# Designing a nanobody against a PrcB C-terminal domain-containing protein

The target is a PrcB C-terminal domain-containing protein from Gammaproteobacteria: MKKTLRYLTLCALLPATPIQAGDFKVLQLQYIMPHEYPWVNVITTEADWGNFYYNELLPANGINCHFPTESPFEQDNPCLTGPPDVNFKTSQVIVGGLGLKPSSGFQAMVADVDTTQPADLVVNIIDGAPSDECILLPVISLEMMTLVVEKSDKPVKVNVQNATLHCETDGALSNY

The starting nanobody, numbered sequentially like the target: EVQLVESGGGLVQAGGSLRLSCVASGISISNRPMAWYRQPPGNERDWVATILWRGTHYADSVKGRFTVSRDNAKNTLYLQMNSLEPEDTATYYCWDYKSRIWGQGTLVTVSS

Computed backbone of the complex, before any changes:
């Protein structure tokens, strides 16, 4: 019998007290940075957000907005839609990834963002690795996470906790 | 709610100039892809100019005569129209690509 992974839902784990972790929002971007090793980038201005999107993210995915090959009328042109809106007067963006993974089946998620530490803003990540029992594609994979958090002058520290993901009957991974 | 409000249209002699304004609310226009379109009387809406994160693009019919710009402090998009021709007579619309919102338009009439 396959073990069901203990379900962990950030919504269900609401801070029960007002002094716990700070609020954060996960942005879903269509594109990823192909960084081989763990990385983090803290973006605190509209200009740096635009620079990341147009000069780093899109080119890394083969999209060049300086010499557009598509009509400016197309609805799904990322050069015309731009990055998601972020209010940099009150917020900052934390974008990063855990680097290359050796197979399919890895899942990263944000457990919390701790704003209470005096020295650092702490991002706690769960790195979900597939168990030995899983049937996995032998392909390199990458993930990227993008967070909107309260603006802070503190350096960002990323903590990673490992977790094991168990598979369903046919080798598919269970949800958390 | 996103709103775009155009102004600055009017009657002008051929060879004259106008500056159109599009005041945005509900969004920041900073680094935001936006455009000007125009609809001549009895015709379809035509693209005029686009401003991107970096760079501007113009329809061939207006290139060298029209300039799109923005003032981030006023959250306002501009279209400077010089050397106006009777063929420039149209209702001019501001467009936000991300929200897919049009303004209400401002009428420009160029007399010969």
């Amino acid at each position: 019998m396959k073990k069901t992974l203990r379900y962990l839902t950030l919504c269900a784990l609401l801070p029960a007290t007002p002094i716990q972790a700070g609020d954060f929002k996960v942005l879903q971007l269509q594109y990823i940075m192909p960084h081989e090793y763990p990385w983090v980038n803290v973006i605190t201005t509209e200009a740096d957000w635009g620079n990341f999107y147009y000069n780093e993210l899109l080119p890394a995915n083969g999209i060049n907005c300086h010499f557009p090959t598509e009509s400016p009328f197309e609805q799904d042109n990322p050069c015309l839609t731009g990055p998601p809106d972020v209010n940099f007067k009150t917020s900052q963006v934390i974008v990063g990834g855990l680097g290359l993974k050796p197979s399919s089946g890895f899942q990263a998620m944000v457990a919390d963002v701790d704003t209470t530490q005096p020295a650092d803003l702490v991002v706690n990540i769960i790195d979900g690795a597939p168990s030995d029992e899983c049937i996995l594609l032998p392909v390199i994979s990458l993930e990227m996470m993008t967070l909107v958090v309260e603006k802070s002058d503190k350096p960002v520290k990323v903590n990673v906790q490992n977790a094991t993901l168990h598979c369903e009957t046919d080798g598919a991974l269970s949800n958390y | 709610e996103v709103q775009l409000v155009e102004s600055g249209g009017g009657l002008v002699q051929a060879g004259g100039s106008l500056r159109l304004s599009c005041v945005a609310s509900g969004i920041s226009i900073s680094n935001r892809p936006m455009a000007w379109y125009r609809q001549p009387p009895g015709n379809e809406r035509d693209w005029v100019a686009t401003i991107l994160w970096r760079g501007t693009h113009y329809a061939d019919s207006v290139k060298g005569r029209f300039t799109v710009s923005r003032d981030n402090a006023k959250n306002t998009l501009y279209l400077q129209m010089n050397s106006l021709e009777p063929e420039d007579t149209a209702t001019y619309y501001c467009w936000d690509y991300k929200s897919r919102i049009w303004g209400q338009g401002t009428l420009v009439t160029v007399s010969s």

None of these binders has been made or tested, so all structures and binding effects are predictions.

## CDR2 and CDR3

What does Trp53Phe do in the binder's CDR2, where tryptophan rests against the target's helical Gly50, Asn51, Tyr54 and Asn55?

Result: Predicted affinity holds about steady. Phenylalanine keeps all but the Asn55 contact, suggesting that one ring is enough. The starting sequence remains the template, the best design so far and the base for further substitutions.

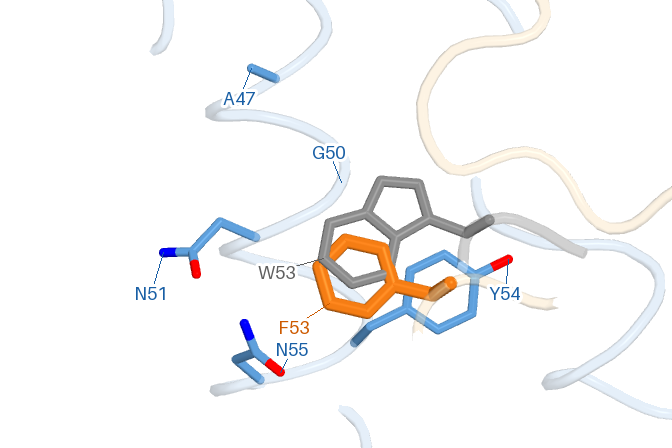
Trp53Phe beside target Gly50, Asn51, Tyr54 and Asn55, with the old side chain gray, the new one orange and target residues blue. Dashes in these pictures mark polar contacts in a single prediction; some don't hold up in repeat predictions, and the text doesn't count them.

How does Gly55Tyr fare with Arg100Lys? The binder's Gly55 has no steady partner, while its Arg100, in CDR3, touches target Gln75.

Result: The modelled interface improves, and both substitutions enter the template. Tyr55 meets target Cys65 and His66, hydrogen-bonding to the histidine, while Lys100 only grazes Gln75. The added contacts plausibly explain the gain, though neither change is tried alone.

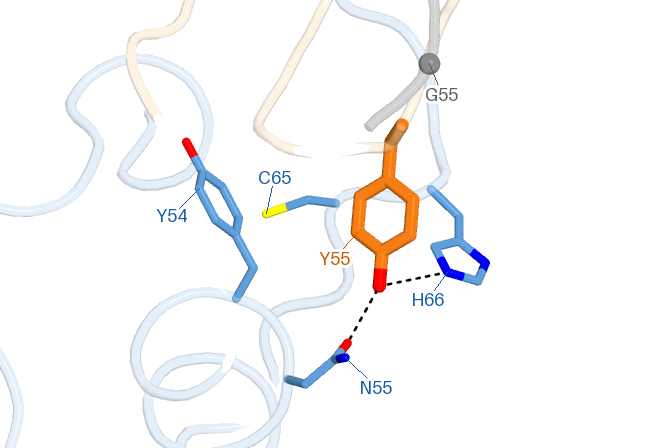
Gly55Tyr near target Cys65 and His66.

What about Trp53Tyr and Tyr55Gln, exchanging the rings that face the target's Gly50 helix and Cys65–His66 loop?

Result: Predicted affinity falls steeply. Tyr53 touches the same residues as Phe53 did. Gln55 hydrogen-bonds to the target's Cys65 backbone but gives up the ring's packing, a possible cost, although the hydroxyl added at 53 could also matter.

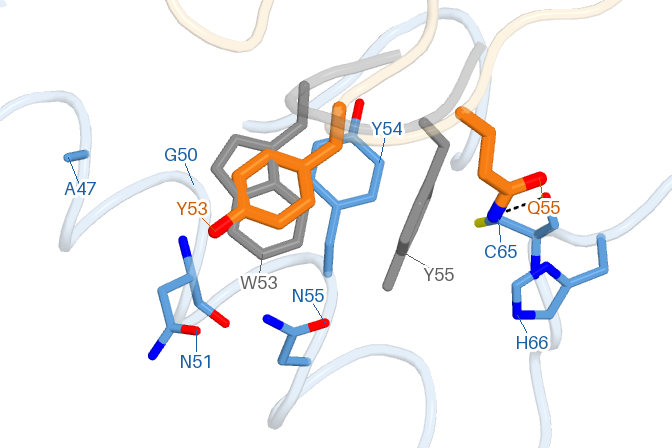
Trp53Tyr and Tyr55Gln with target Gly50, Asn51, Tyr54, Cys65 and His66.

What follows from Lys98Tyr in CDR3? The lysine forms a salt bridge with target Asp85 and a hydrogen bond to the target's Pro83 backbone.

Result: The calculation strongly disfavors it and cannot place the binder reliably. Tyrosine is bulky and uncharged, so losing the ion pair is a likely cause.

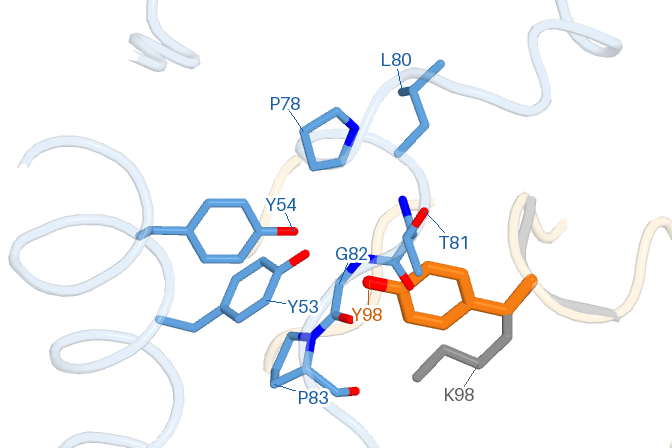
Lys98Tyr laid onto the template's pose near target Thr81, Gly82 and Pro83.

And if Lys98Tyr comes with Tyr55Asp, altering the contacts with both target Asp85 and the Cys65–His66 loop?

Result: Again the modelled interface deteriorates badly, with no dependable pose. Lys98Tyr does that alone, so little can be learned about Asp55.

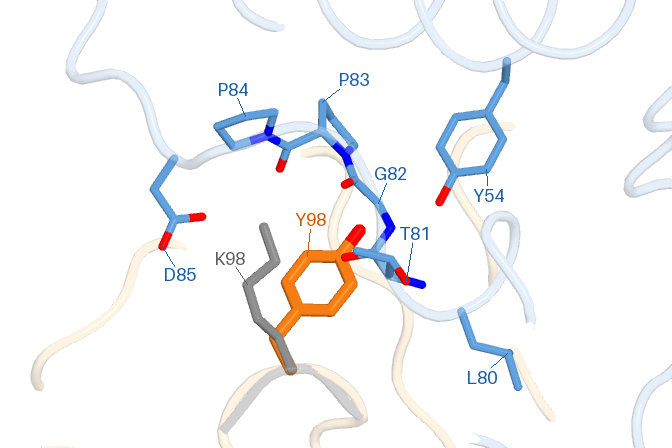
Lys98Tyr laid onto the template's pose near target Pro83 and Asp85.

How do Thr50Ser and Leu52Asp affect CDR2? The binder's Thr50 makes no steady contact, and its Leu52 leans on target Cys79.

Result: Predicted affinity drops sharply, and the binding geometry becomes uncertain. Burying a charge against a nonpolar patch could be responsible, though the serine may contribute.

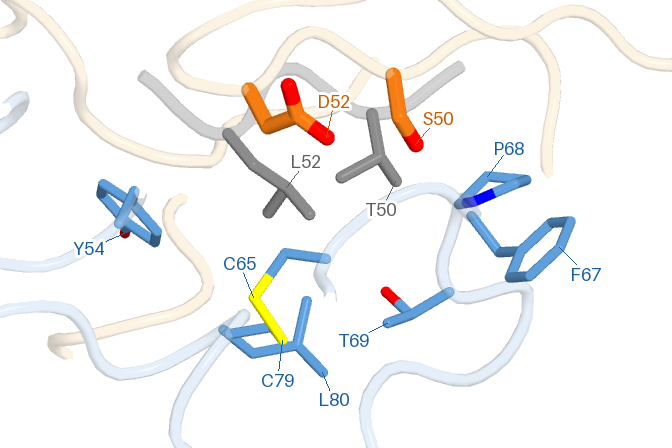
Thr50Ser and Leu52Asp near target Tyr54, Cys79 and Leu80.

## CDR1 and neighboring CDR2 positions

What happens with Asn31His and Tyr55Phe? In CDR1, Asn31 hydrogen-bonds to target Glu46 and its backbone and touches Gly50 and Pro83; Tyr55 hydrogen-bonds to target His66.

Result: The pair is disfavored by the calculation. His31 touches target Glu46 and Ala47 but leaves Gly50 and Pro83, while Phe55 keeps its packing without the hydrogen bond. Either loss might account for the decline.

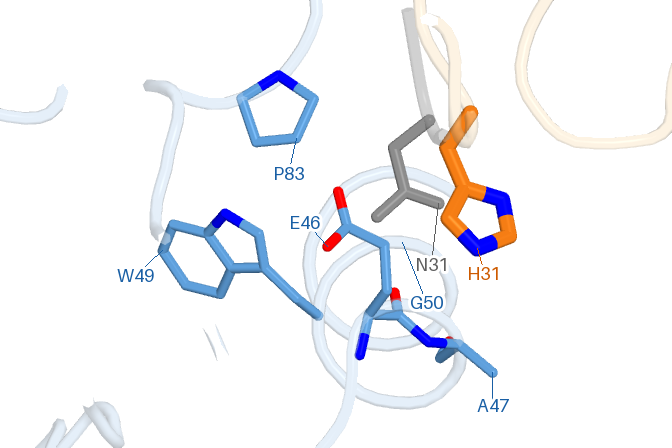
Asn31His among target Glu46, Ala47, Gly50 and Pro83.

What does Asn31Ile do alone, replacing the amide that bonds to target Glu46?

Result: Predicted affinity rises, and Ile31 joins the template. It nestles against target Glu46, Gly50 and Pro83, while binder Ser28 picks up a hydrogen bond to Glu46. The site seems to value a nonpolar fit, with a neighbor satisfying the carboxylate.

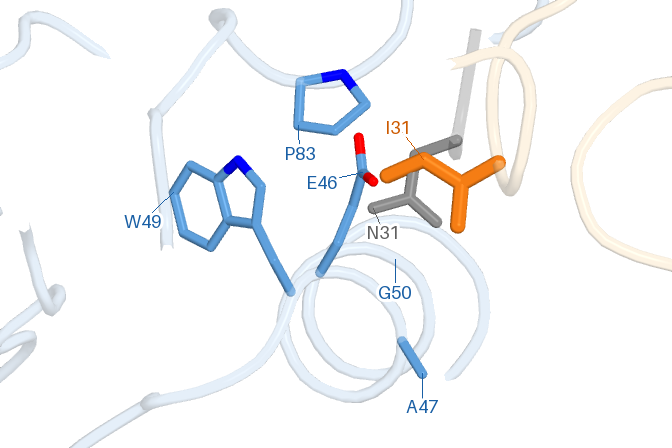
Asn31Ile among target Glu46, Gly50 and Pro83.

How does the binder respond to Thr50Leu and Leu52Thr? In this template, Thr50 just brushes target Leu80, and Leu52 lies against target Tyr54.

Result: The modelled interface deteriorates. Leu50 reaches Leu80, but Thr52 only skims target Tyr54, Cys79 and Leu80. The smaller, more polar side chain probably fills this space less well.

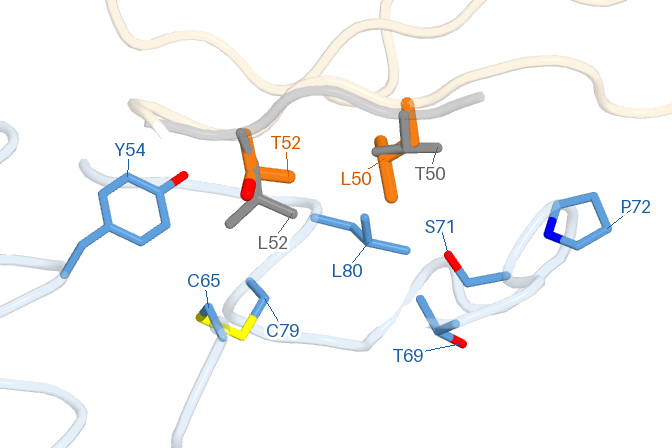
Thr50Leu and Leu52Thr near target Tyr54, Cys79 and Leu80.

What comes of Ile31Asn with Trp53Gly? Both original residues touch target Gly50, with isoleucine also reaching Glu46 and Pro83, and tryptophan Asn51 and Tyr54.

Result: The calculation goes heavily against this design and finds no trustworthy pose. Asn31 supported a bound pose earlier, so stripping away the ring is the likelier main cause.

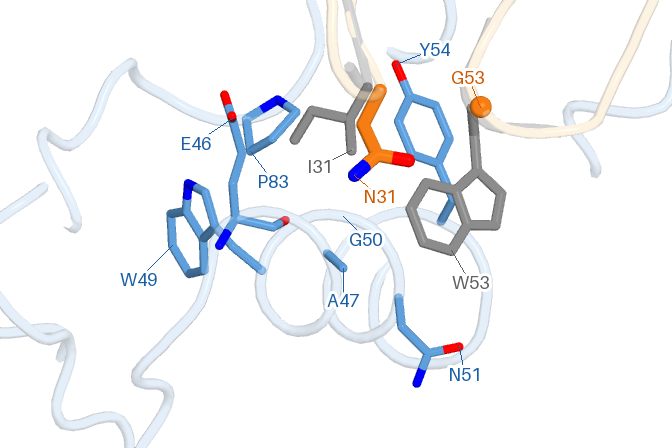
Ile31Asn and Trp53Gly laid onto the template's pose near target Glu46, Gly50, Tyr54 and Pro83.

What about Ser30Thr and Ile31Val, where serine hydrogen-bonds to target Glu46 and isoleucine lies against Glu46, Gly50 and Pro83?

Result: Predicted affinity falls. Thr30 keeps the hydrogen bond and adds packing, Val31 keeps the same partners, and binder Leu52 shifts from target Tyr54 to Cys79. These contacts offer no clear explanation.

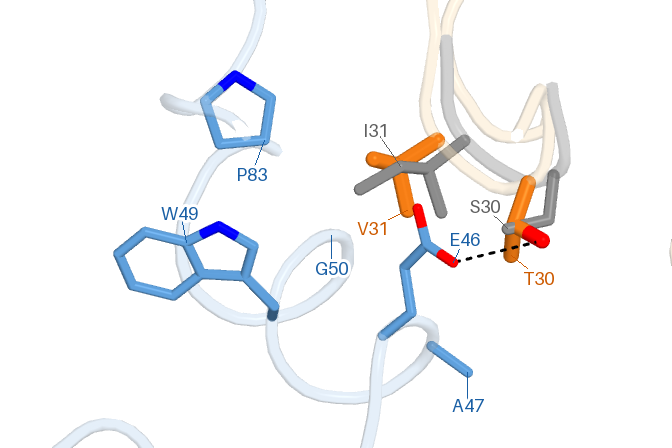
Ser30Thr and Ile31Val near target Glu46, Gly50 and Pro83.

How do Leu52Lys and Trp53Gly fare, changing adjacent residues that both touch target Tyr54?

Result: The modelled interface deteriorates severely. Lys52 touches target Cys65 and Cys79 and hydrogen-bonds to Thr69 and the Cys65 backbone, but Gly53 hardly meets Tyr54. The new polar contacts apparently cannot replace the lost nonpolar surface.

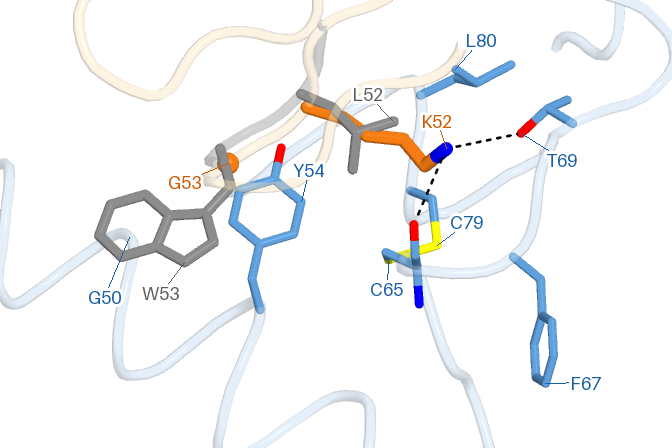
Leu52Lys and Trp53Gly near target Tyr54, Cys65, Thr69 and Cys79.

What if Ile31Asn is paired with His57Asn? Isoleucine sits by target Glu46, Gly50 and Pro83, and the CDR2 histidine against target His66.

Result: Predicted affinity falls a long way. Asn31 engages only Glu46, and Asn57 has no steady partner. The drop exceeds the earlier gain from Ile31, suggesting that His57 matters too.

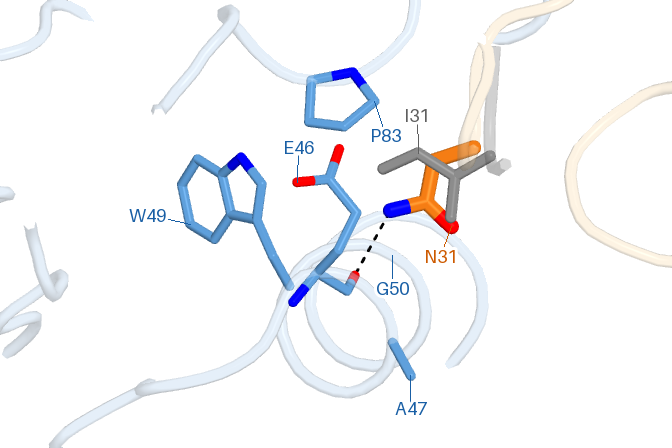
Ile31Asn near target Glu46, Gly50 and Pro83.

## Binder Arg32 and target Asp85

What is the effect of Arg32Asn and Lys100Glu? The CDR1 arginine forms a salt bridge with target Asp85, while Lys100 has no steady contact.

Result: This design is strongly disfavored by the calculation. Asn32 scarcely reaches Asp85, and Glu100 finds no partner. The missing salt bridge is a likely cause, though added negative charge may also hurt against this acidic target.

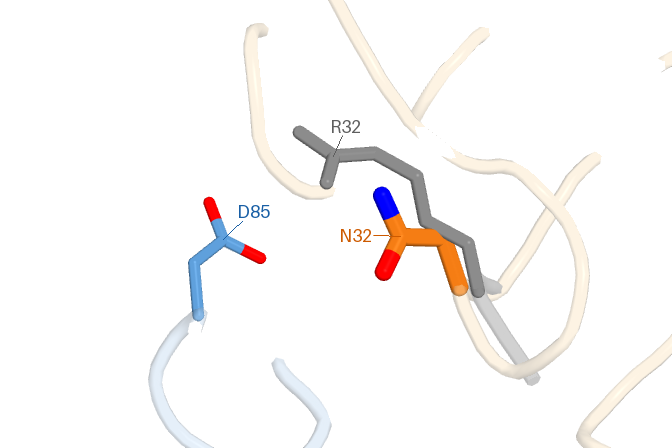
Arg32Asn beside target Asp85.

How about Arg32Lys with Arg54Thr, changing that same partner of target Asp85 and a CDR2 arginine with no steady contact?

Result: The modelled interface deteriorates, though less than with the previous pair. Lys32 retains the salt bridge, and Thr54 stays unengaged. Binder Trp47 loses target Glu70, and binder Leu52 trades target Tyr54 for Cys79 and Leu80. Arginine's broader charged group may fit better, or losing Arg54's charge may matter.

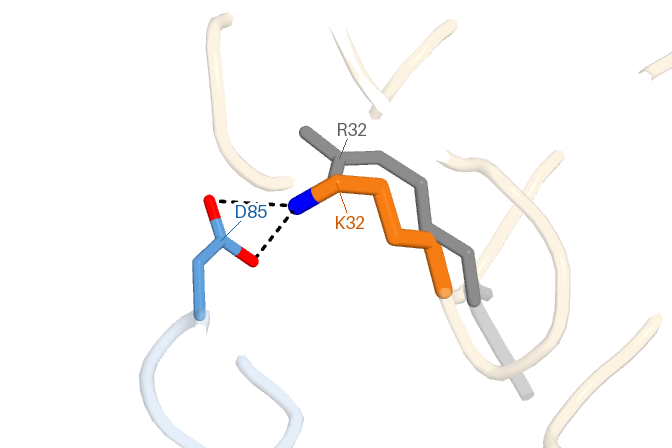
Arg32Lys beside target Asp85.

## CDR2 around target Tyr54

What do Leu52Ile and Trp53Phe do together? Leucine contacts target Tyr54, and tryptophan covers Gly50, Asn51 and Tyr54.

Result: The calculation favors the pair, and both are kept. Ile52 touches target Tyr54, Cys79 and Leu80 at once, while Phe53 preserves the ring's contacts. Trp53Phe alone changed little in the starting design, so isoleucine's branching may supply the gain, although the background now differs.

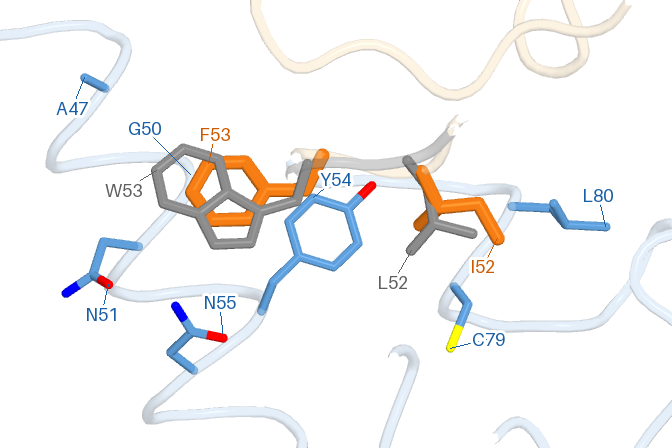
Leu52Ile and Trp53Phe among target Gly50, Asn51, Tyr54, Cys79 and Leu80.

## What this target wants

The best design combines Asn31Ile, Leu52Ile, Trp53Phe, Gly55Tyr and Arg100Lys, and its confidently modelled interface is far better than the starting one: EVQLVESGGGLVQAGGSLRLSCVASGISISIRPMAWYRQPPGNERDWVATIIFRYTHYADSVKGRFTVSRDNAKNTLYLQMNSLEPEDTATYYCWDYKSKIWGQGTLVTVSS

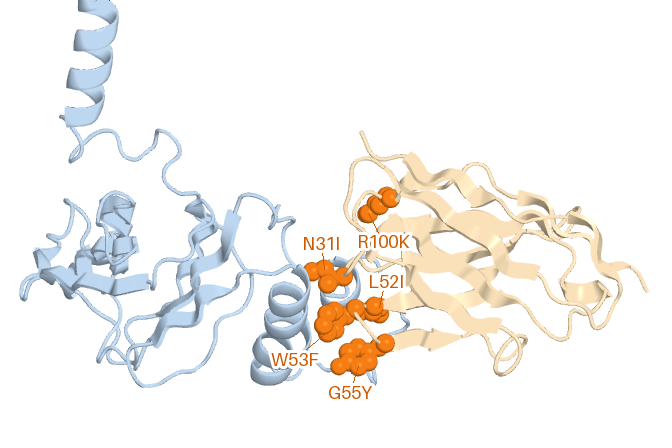
The final complex, with the target pale blue, the binder pale orange and side chains that differ from the start as orange spheres.

The predictions favor a nonpolar core. Binder Ile31 fits beside target Gly50 and Pro83, Ile52 spans Tyr54, Cys79 and Leu80, and phenylalanine or tryptophan at 53 covers the Gly50 helix. Binder Pro33 and Tyr97 against target Leu80, and framework Tyr37 and Trp47 against Phe73, complete the packing, though they are never varied.

Around that core, the calculation prefers positive Arg32 and Lys98 facing target Asp85, with binder Ser28 and Ser30 hydrogen-bonding to Glu46. Binder Tyr55 and His57 line the loop from target Cys65 to Pro68, with the tyrosine now hydrogen-bonding to target Asn55.

The predictions argue against removing the positive charge at binder position 32 or 98, losing the ring at 53, 55 or 57, and putting a polar or charged residue at 52. Most of these warnings come from paired substitutions, and only the one at 98 rests on a change made alone.